Side-chain substitutions in a minibinder against MraZ

The target was the transcriptional regulator MraZ from a Gammaproteobacteria bacterium. The site comprised a helical surface and neighboring loops rich in basic residues.

Target sequence: MFKGISNLTIDDKGRISMPQRYRDDFGQKKRSKIIITADKEECLLVYTSSAWSVLEKQLIELPSYNFQARFIQRLVLGHATESDIDGQGRFLIPGPLRDYAKLDKKVVLIGQGKKFEMWSEELWNKKFKSWLKSESNKEFNDDGISNIKL

Starting 79-residue minibinder: SLKAKVKRLQDRLDYLEEEAADAEDKIAEYKEFLREQPNGKVADKLKADLKEQKVKVKILKPAAAVVRKEVIKNTKLLN

The two are predicted to dock like this:
């Protein structure tokens, strides 16, 4: 289960280092394949191959008549790209995906349970500040969220 | 050469072990999903692929064991 936020840098070849605290989950295995794809909020999603295989089947089974289902299939399934984590813990972010998420030098990697979100650092800081201003005075209106005692 | 043979064997071993590990990870993920959602079209597809991944592990692990013995044998010959 991935959690926490990491500030990372993309190198000149478009590679980024997986944070050390997550490498034990990958470095204890002989395999290092991940899936990188696009999200609706102009960030990237990073999955393990095994977690992706479940999500892939769910996406394929979405109803073909639903316009939002086809949009999500085109976005998430259609942009999915396999990448390998090398022996130094680095992986390539494909150029088209870097363009989609407007990734430059600095990125933020956010653990989200079975996946990561990857954001431009600039866009993340702006979005998080905006979210704090708009949401900090609102009551929770999702029953699942309202049951969490903070 | 013997050195080249050892490298080819080691590459083959790494491939077999990586494929077996990937299959084992999928098995674990599918079982977790099926524990929570055992029925439906997605569950049916996962059950079918689960069977395939189990067969893959049964093939890959013995194959890796054979190659591992060859790596050890040929590595000793280099020394």
């Amino acid at each position: 289960m991935f959690k926490g936020i990491s500030n990372l840098t993309i190198d000149d070849k478009g590679r980024i280092s997986m944070p050390q605290r997550y490498r034990d989950d990958f470095g204890q295995k002989k395999r290092s394949k991940i899936i990188i794809t696009a999200d609706k909020e102009e960030c990237l999603l990073v999955y393990t191959s095994s977690a992706w295989s479940v999500l892939e089947k769910q996406l394929i089974e979405l109803p073909s008549y639903n316009f939002q289902a086809r949009f999500i299939q085109r976005l998430v399934l259609g942009h999915a790209t396999e990448s390998d984590i090398d022996g130094q813990g680095r992986f390539l972010i494909p150029g088209p995906l870097r363009d989609y998420a407007k990734l430059d030098k600095k990125v933020v990697l956010i653990g989200q349970g079975k996946k990561f979100e990857m954001w431009s650092e600039e866009l993340w800081n702006k979005k998080f500040k905006s979210w704090l201003k708009s949401e900090s005075n609102k009551e929770f209106n999702d029953d699942g969220i309202s049951n969490i005692k903070l | 050469s013997l050195k080249a043979k050892v490298k080819r064997l080691q590459d083959r071993l790494d491939y077999l072990e990586e494929e077996a590990a990937d299959a084992e990870d999928k098995i674990a993920e599918y079982k977790e999903f099926l524990r929570e959602q055992p029925n439906g079209k997605v569950a049916d597809k996962l059950k079918a692929d689960l069977k395939e991944q189990k067969v893959k592990v049964k093939i890959l692990k013995p194959a890796a064991a054979v190659v591992r013995k060859e790596v050890i044998k040929n590595t000793k010959l280099l020394n």

All structures and changes in binding were computed, and none was verified by experiment. Binder helix 1 initially ran from target K29 and R31 to target V54 and K114, while helix 2 lay against target V54, K57, Q58 and E61. Each candidate was built from and compared with the best design so far, termed the reference. Residues belong to the binder unless marked as the target's.

Candidate 1. K26H/K45L tightened the binder's predicted hold on the target. On helix 1, H26 touched target S49 and S50, whereas lysine had reached only the latter. On helix 2, L45 gave up a salt bridge to target E61 but packed against both that residue and target K57. D14 gained a salt bridge to target K30, and hydrogen bonds from D22 to target S49 and Y30 to target K57 disappeared. Neither substitution could be credited alone, and both were carried forward.

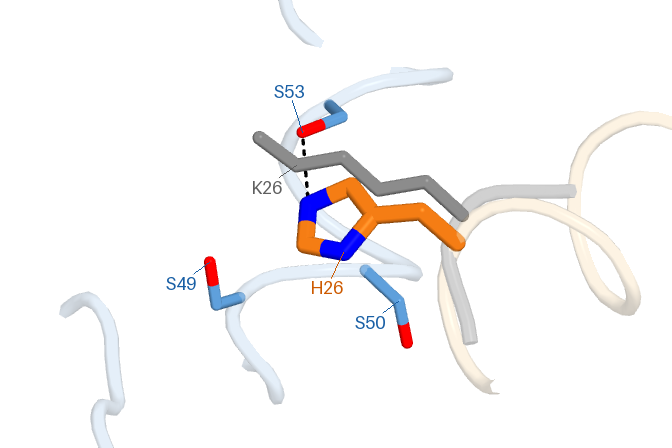
K26H beside target S49, S50 and S53, with the old side chain gray, the new one orange and target residues blue. The close-ups each come from a single predicted structure, whose polar contacts are dashed; only those that persist from model to model count as bonds in the text.

Candidate 2. The predicted outcome of E19D/H26F was a loss of binding. On helix 1, E19 had only grazed target K33, whereas D19 formed a salt bridge with target R31. F26 retained histidine's packing partners, and E18 and D22 gained salt bridges. These contacts did not explain the loss, and the reference stood.

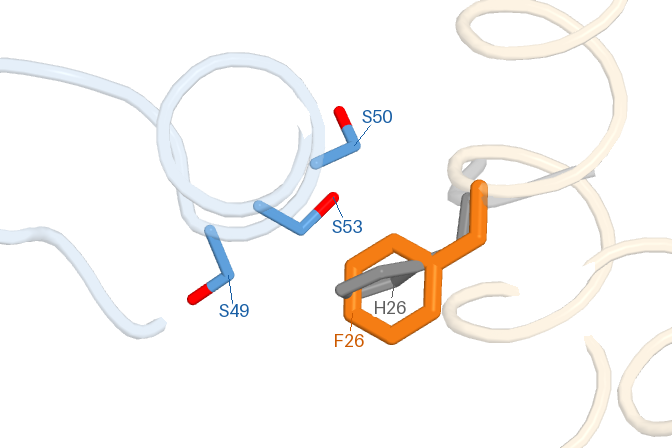
H26F beside target S49, S50 and S53.

Candidate 3. E18D was computed to favor binding. On helix 1, E18 had rested against target K30 and hydrogen-bonded to its backbone. D18 kept these interactions, adding packing with target K29 and a hydrogen bond to the target R31 backbone, while D22 gained a salt bridge to target K29. The shorter side chain probably placed its carboxylate better for the loop's amide groups. E18D was retained.

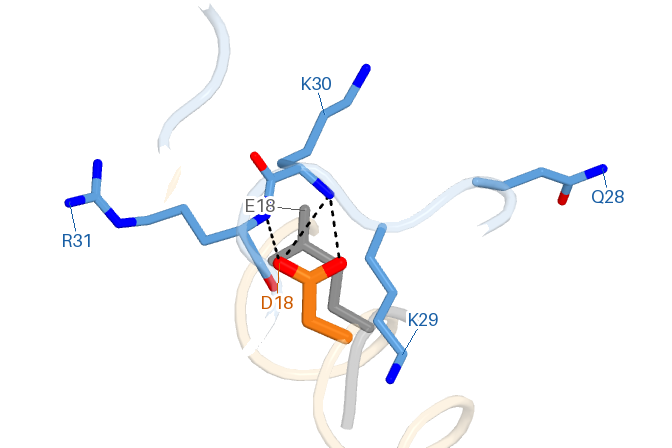
E18D with target Q28, K29, K30 and R31.

Candidate 4. The modelled effect of H26F/I72T on binding was detrimental. F26 extended histidine's contacts to target S53, but the salt bridge from E19 to target K33 and the packing of D49 against target K57 were lost. Position 72, on helix 2, made no persistent contact before or after. A second loss involving F26 suggested that its larger, nonpolar ring suited these serines poorly, although it was not tested alone. Neither substitution was kept.

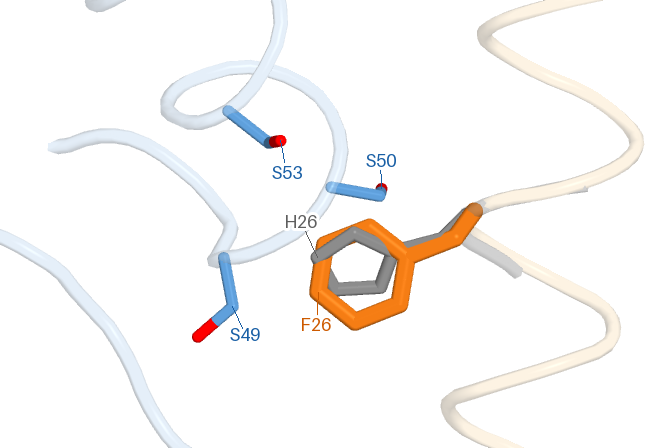
H26F near target S49, S50 and S53.

Candidate 5. Against the reference, A28K/L46I won on predicted affinity. Position 28, on helix 1, had no lasting target contact as either residue. On helix 2, I46 lay against target V54 and K57 as leucine had, and Y30 regained its hydrogen bond to target K57. The β-branched side chain may have adjusted local packing, but its contribution was not separated from that of K28. Both entered the reference.

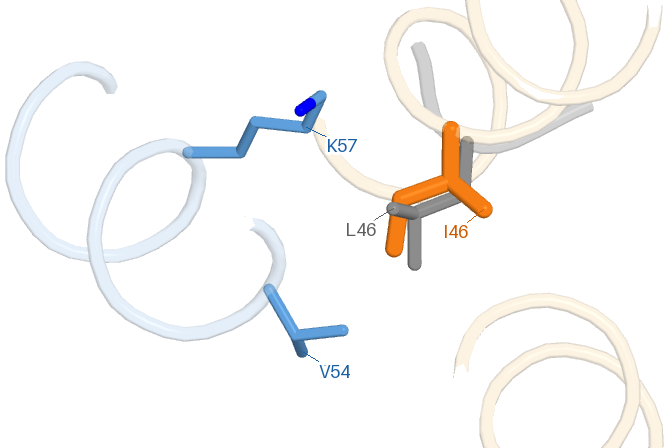
L46I with target V54 and K57.

Candidate 6. A21L/Y30F left the predicted hold neither tighter nor looser. On helix 1, L21 reached target Q28 in addition to alanine's partner, target K29. F30 preserved the ring contacts with target S53 and V54 but lacked the hydroxyl that had bonded to target K57. Either that bond mattered little or the two changes offset each other. The reference was unchanged.

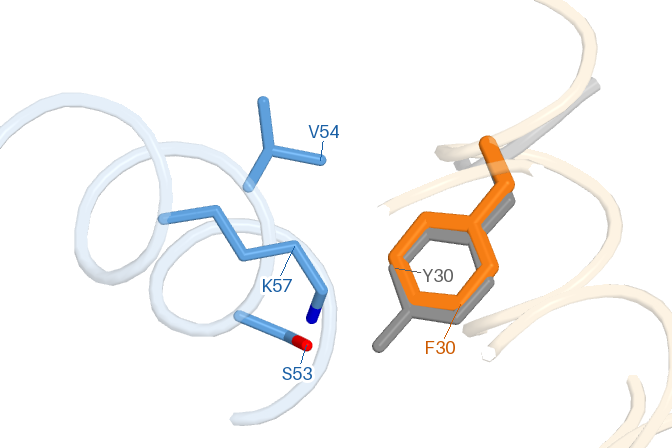
Y30F with target S53, V54 and K57.

Candidate 7. I46A resulted in a large loss of predicted binding. Isoleucine had packed against target V54 and K57, whereas alanine only brushed the lysine. Truncation probably left a gap in the hydrophobic contact, which new packing between Y30 and target K57 did not make up for. I46 was kept.

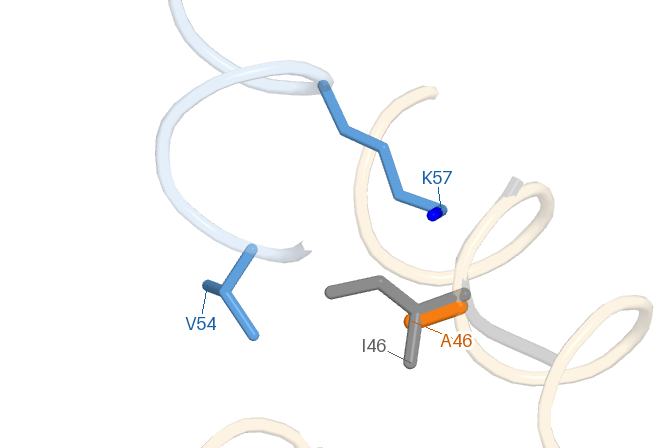
I46A with target V54 and K57.

Candidate 8. D14E/D18R was computed to be unfavorable for binding. On helix 1, position 14 exchanged packing against target K30 for a salt bridge to target R31. R18 lost aspartate's hydrogen bonds to the loop backbone and brought a positive charge close to target R31, while D22 lost its salt bridge to target K29. Repulsion and the missing bonds were plausible causes, although D18R was not isolated. The pair was discarded.

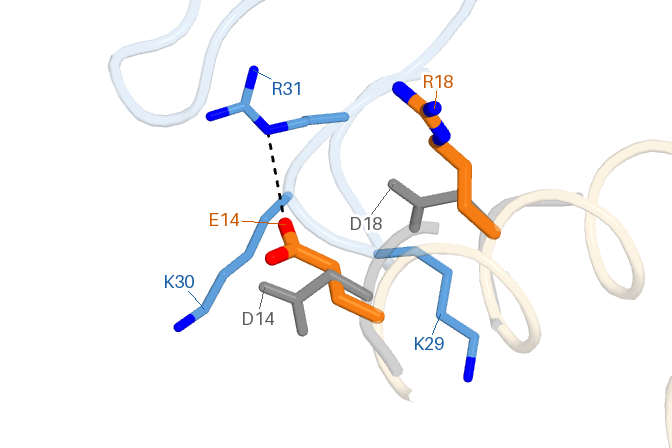
D14E/D18R with target K29, K30 and R31.

Candidate 9. The predicted effect of H26E/V42I on binding was strongly detrimental. E26 touched target S50 but no longer target S49. On helix 2, I42 kept valine's contacts with target Q58 and E61 but lost target K57, and I46 parted from target V54. Reduced packing on both helices may have outweighed a new salt bridge from K41 to target E61. The reference stood.

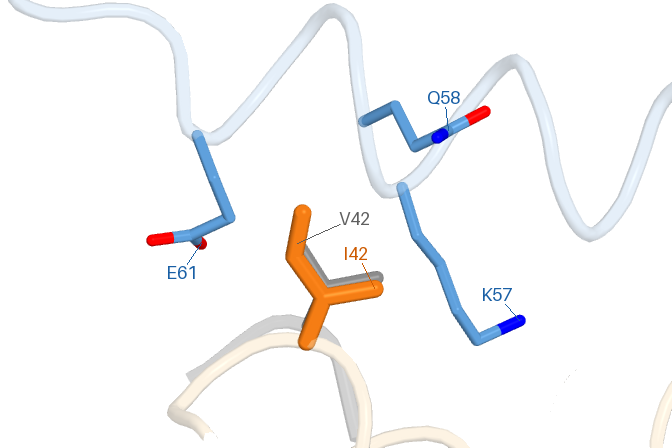
V42I with target K57, Q58 and E61.

Candidate 10. Against the reference, D49Q lost heavily on predicted affinity. On helix 2, D49 had both packed against target K57 and formed a salt bridge with it. Neutral glutamine preserved only the packing, suggesting that the charge pair was the important part.

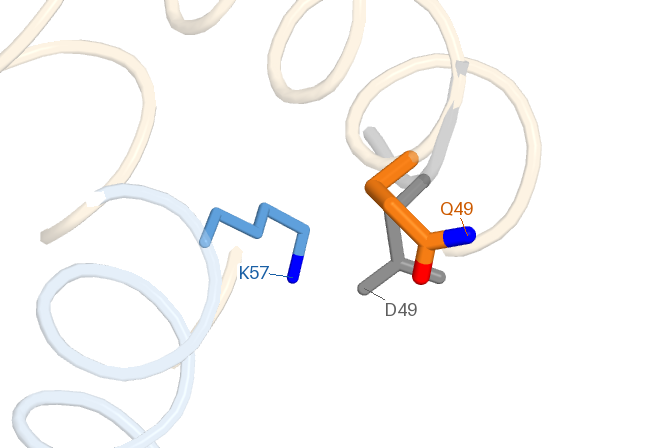
D49Q with target K57.

Candidate 11. H26L/L45K loosened the modelled hold on the target. L26 retained target S50 but lost target S49, and K45 restored the salt bridge to target E61 at the expense of leucine's packing. F33 gained contact with target Q58, while E19 lost its salt bridge to target K33 and Y30 its contact with target S53. The loss could not be assigned to either substitution, and neither was adopted.

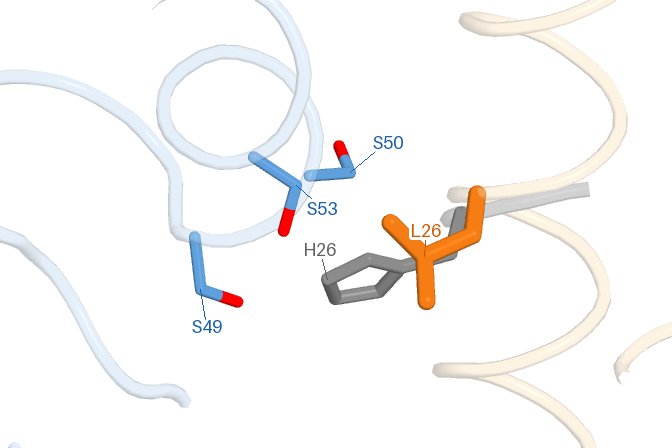
H26L beside target S49, S50 and S53.

Candidate 12. The outcome of V42L was a loss of predicted binding. Leucine kept valine's contacts with target K57 and Q58 but not with target E61, and both L45 and I46 ceased to pack against target K57. The extra bulk may have held helix 2 away from the target helix, consistent with the packing lost in the candidate containing V42I. V42 was kept.

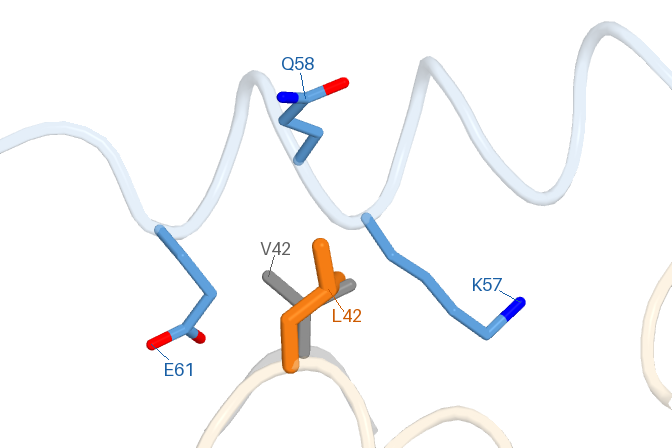
V42L with target K57, Q58 and E61.

Candidate 13. E19D had no appreciable effect on computed binding. E19 formed a salt bridge with target K33 in this reference, whereas the shorter D19 found no steady partner. That bridge therefore appeared dispensable. The result also pointed toward H26F as the liability in candidate 2, although the background differed. The reference was unchanged.

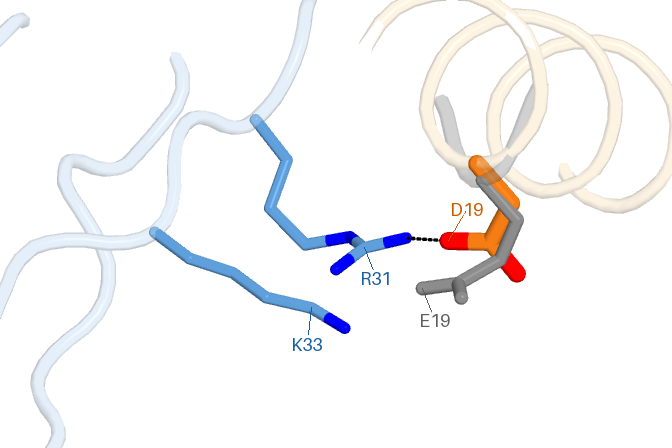
E19D with target R31 and K33.

Candidate 14. The effect of E29R on predicted binding was severely detrimental. On helix 1, E29 had lain against target S50 and A51 and formed a salt bridge with target K114. The variant could not be placed reliably on the target, so its contacts were unknown. A longer, positive side chain would be expected to repel that lysine. E29 was kept.

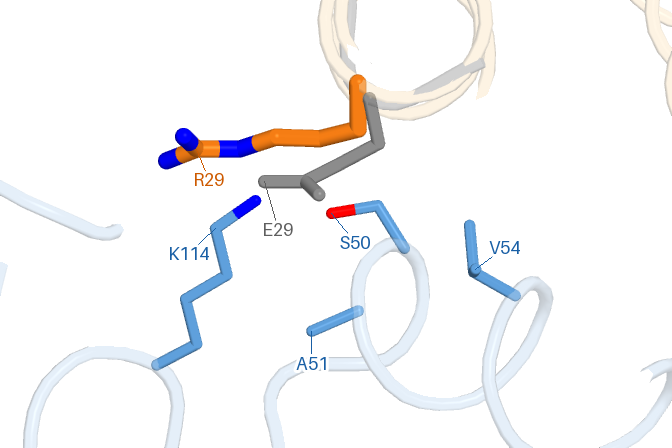
E29R laid onto the reference pose, with target S50, A51, V54 and K114.

Candidate 15. Against the reference, D22E/D49N fell far behind on predicted affinity. D22, on helix 1, had formed a salt bridge with target K29, as had D49 with target K57. No dependable binding geometry emerged for the variant. Neutralizing position 49 was a likely cause, given D49Q, but lengthening position 22 may also have contributed. Neither substitution was retained.

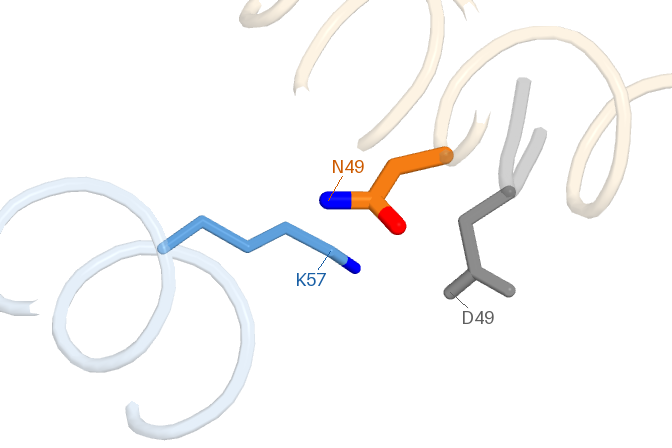
D49N with target K57.

Candidate 16. L45M/I46D made the predicted hold much looser. L45 and I46 had together covered target V54, K57 and E61, but the variant's placement was too uncertain to assign contacts. Burying a carboxylate against target V54 would probably be costly, and I46A had already suggested a need for nonpolar bulk there. The role of L45M remained unresolved, and the reference stood.

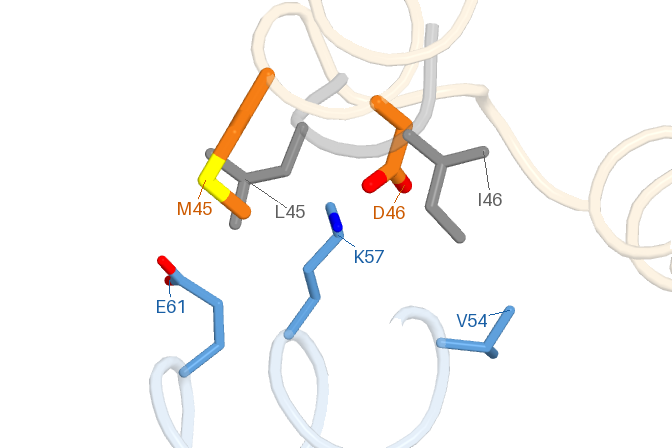
L45M/I46D laid onto the reference pose, with target V54, K57 and E61.

The best design was candidate 5, carrying E18D/K26H/A28K/K45L/L46I. Its predicted binding was far better than that of the starting design, and its interface was modelled with confidence.

Final sequence: SLKAKVKRLQDRLDYLEDEAADAEDHIKEYKEFLREQPNGKVADLIKADLKEQKVKVKILKPAAAVVRKEVIKNTKLLN

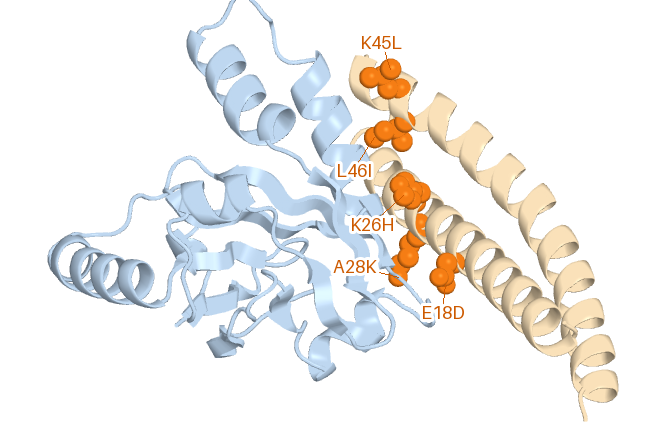
The final complex, with the target pale blue, the binder pale orange and side chains that differ from the start as orange spheres.

Overall, the predictions favored an acidic face on helix 1, with aspartate at 18 against the backbone of target K30 and R31, D22 and D25 paired with target K29, and E29 and E32 with target K114. Beside the target helix, they favored histidine at 26, although it was only varied alongside other positions, and accepted tyrosine or, together with A21L, phenylalanine at 30. On helix 2, they favored closely fitted aliphatic residues (V42, L45 and I46) around target K57, with D49 pairing with its charge. They disfavored arginine at 29 and probably at 18, a neutral amide at 49, extra bulk at 42, and a small or, probably, charged residue at 46.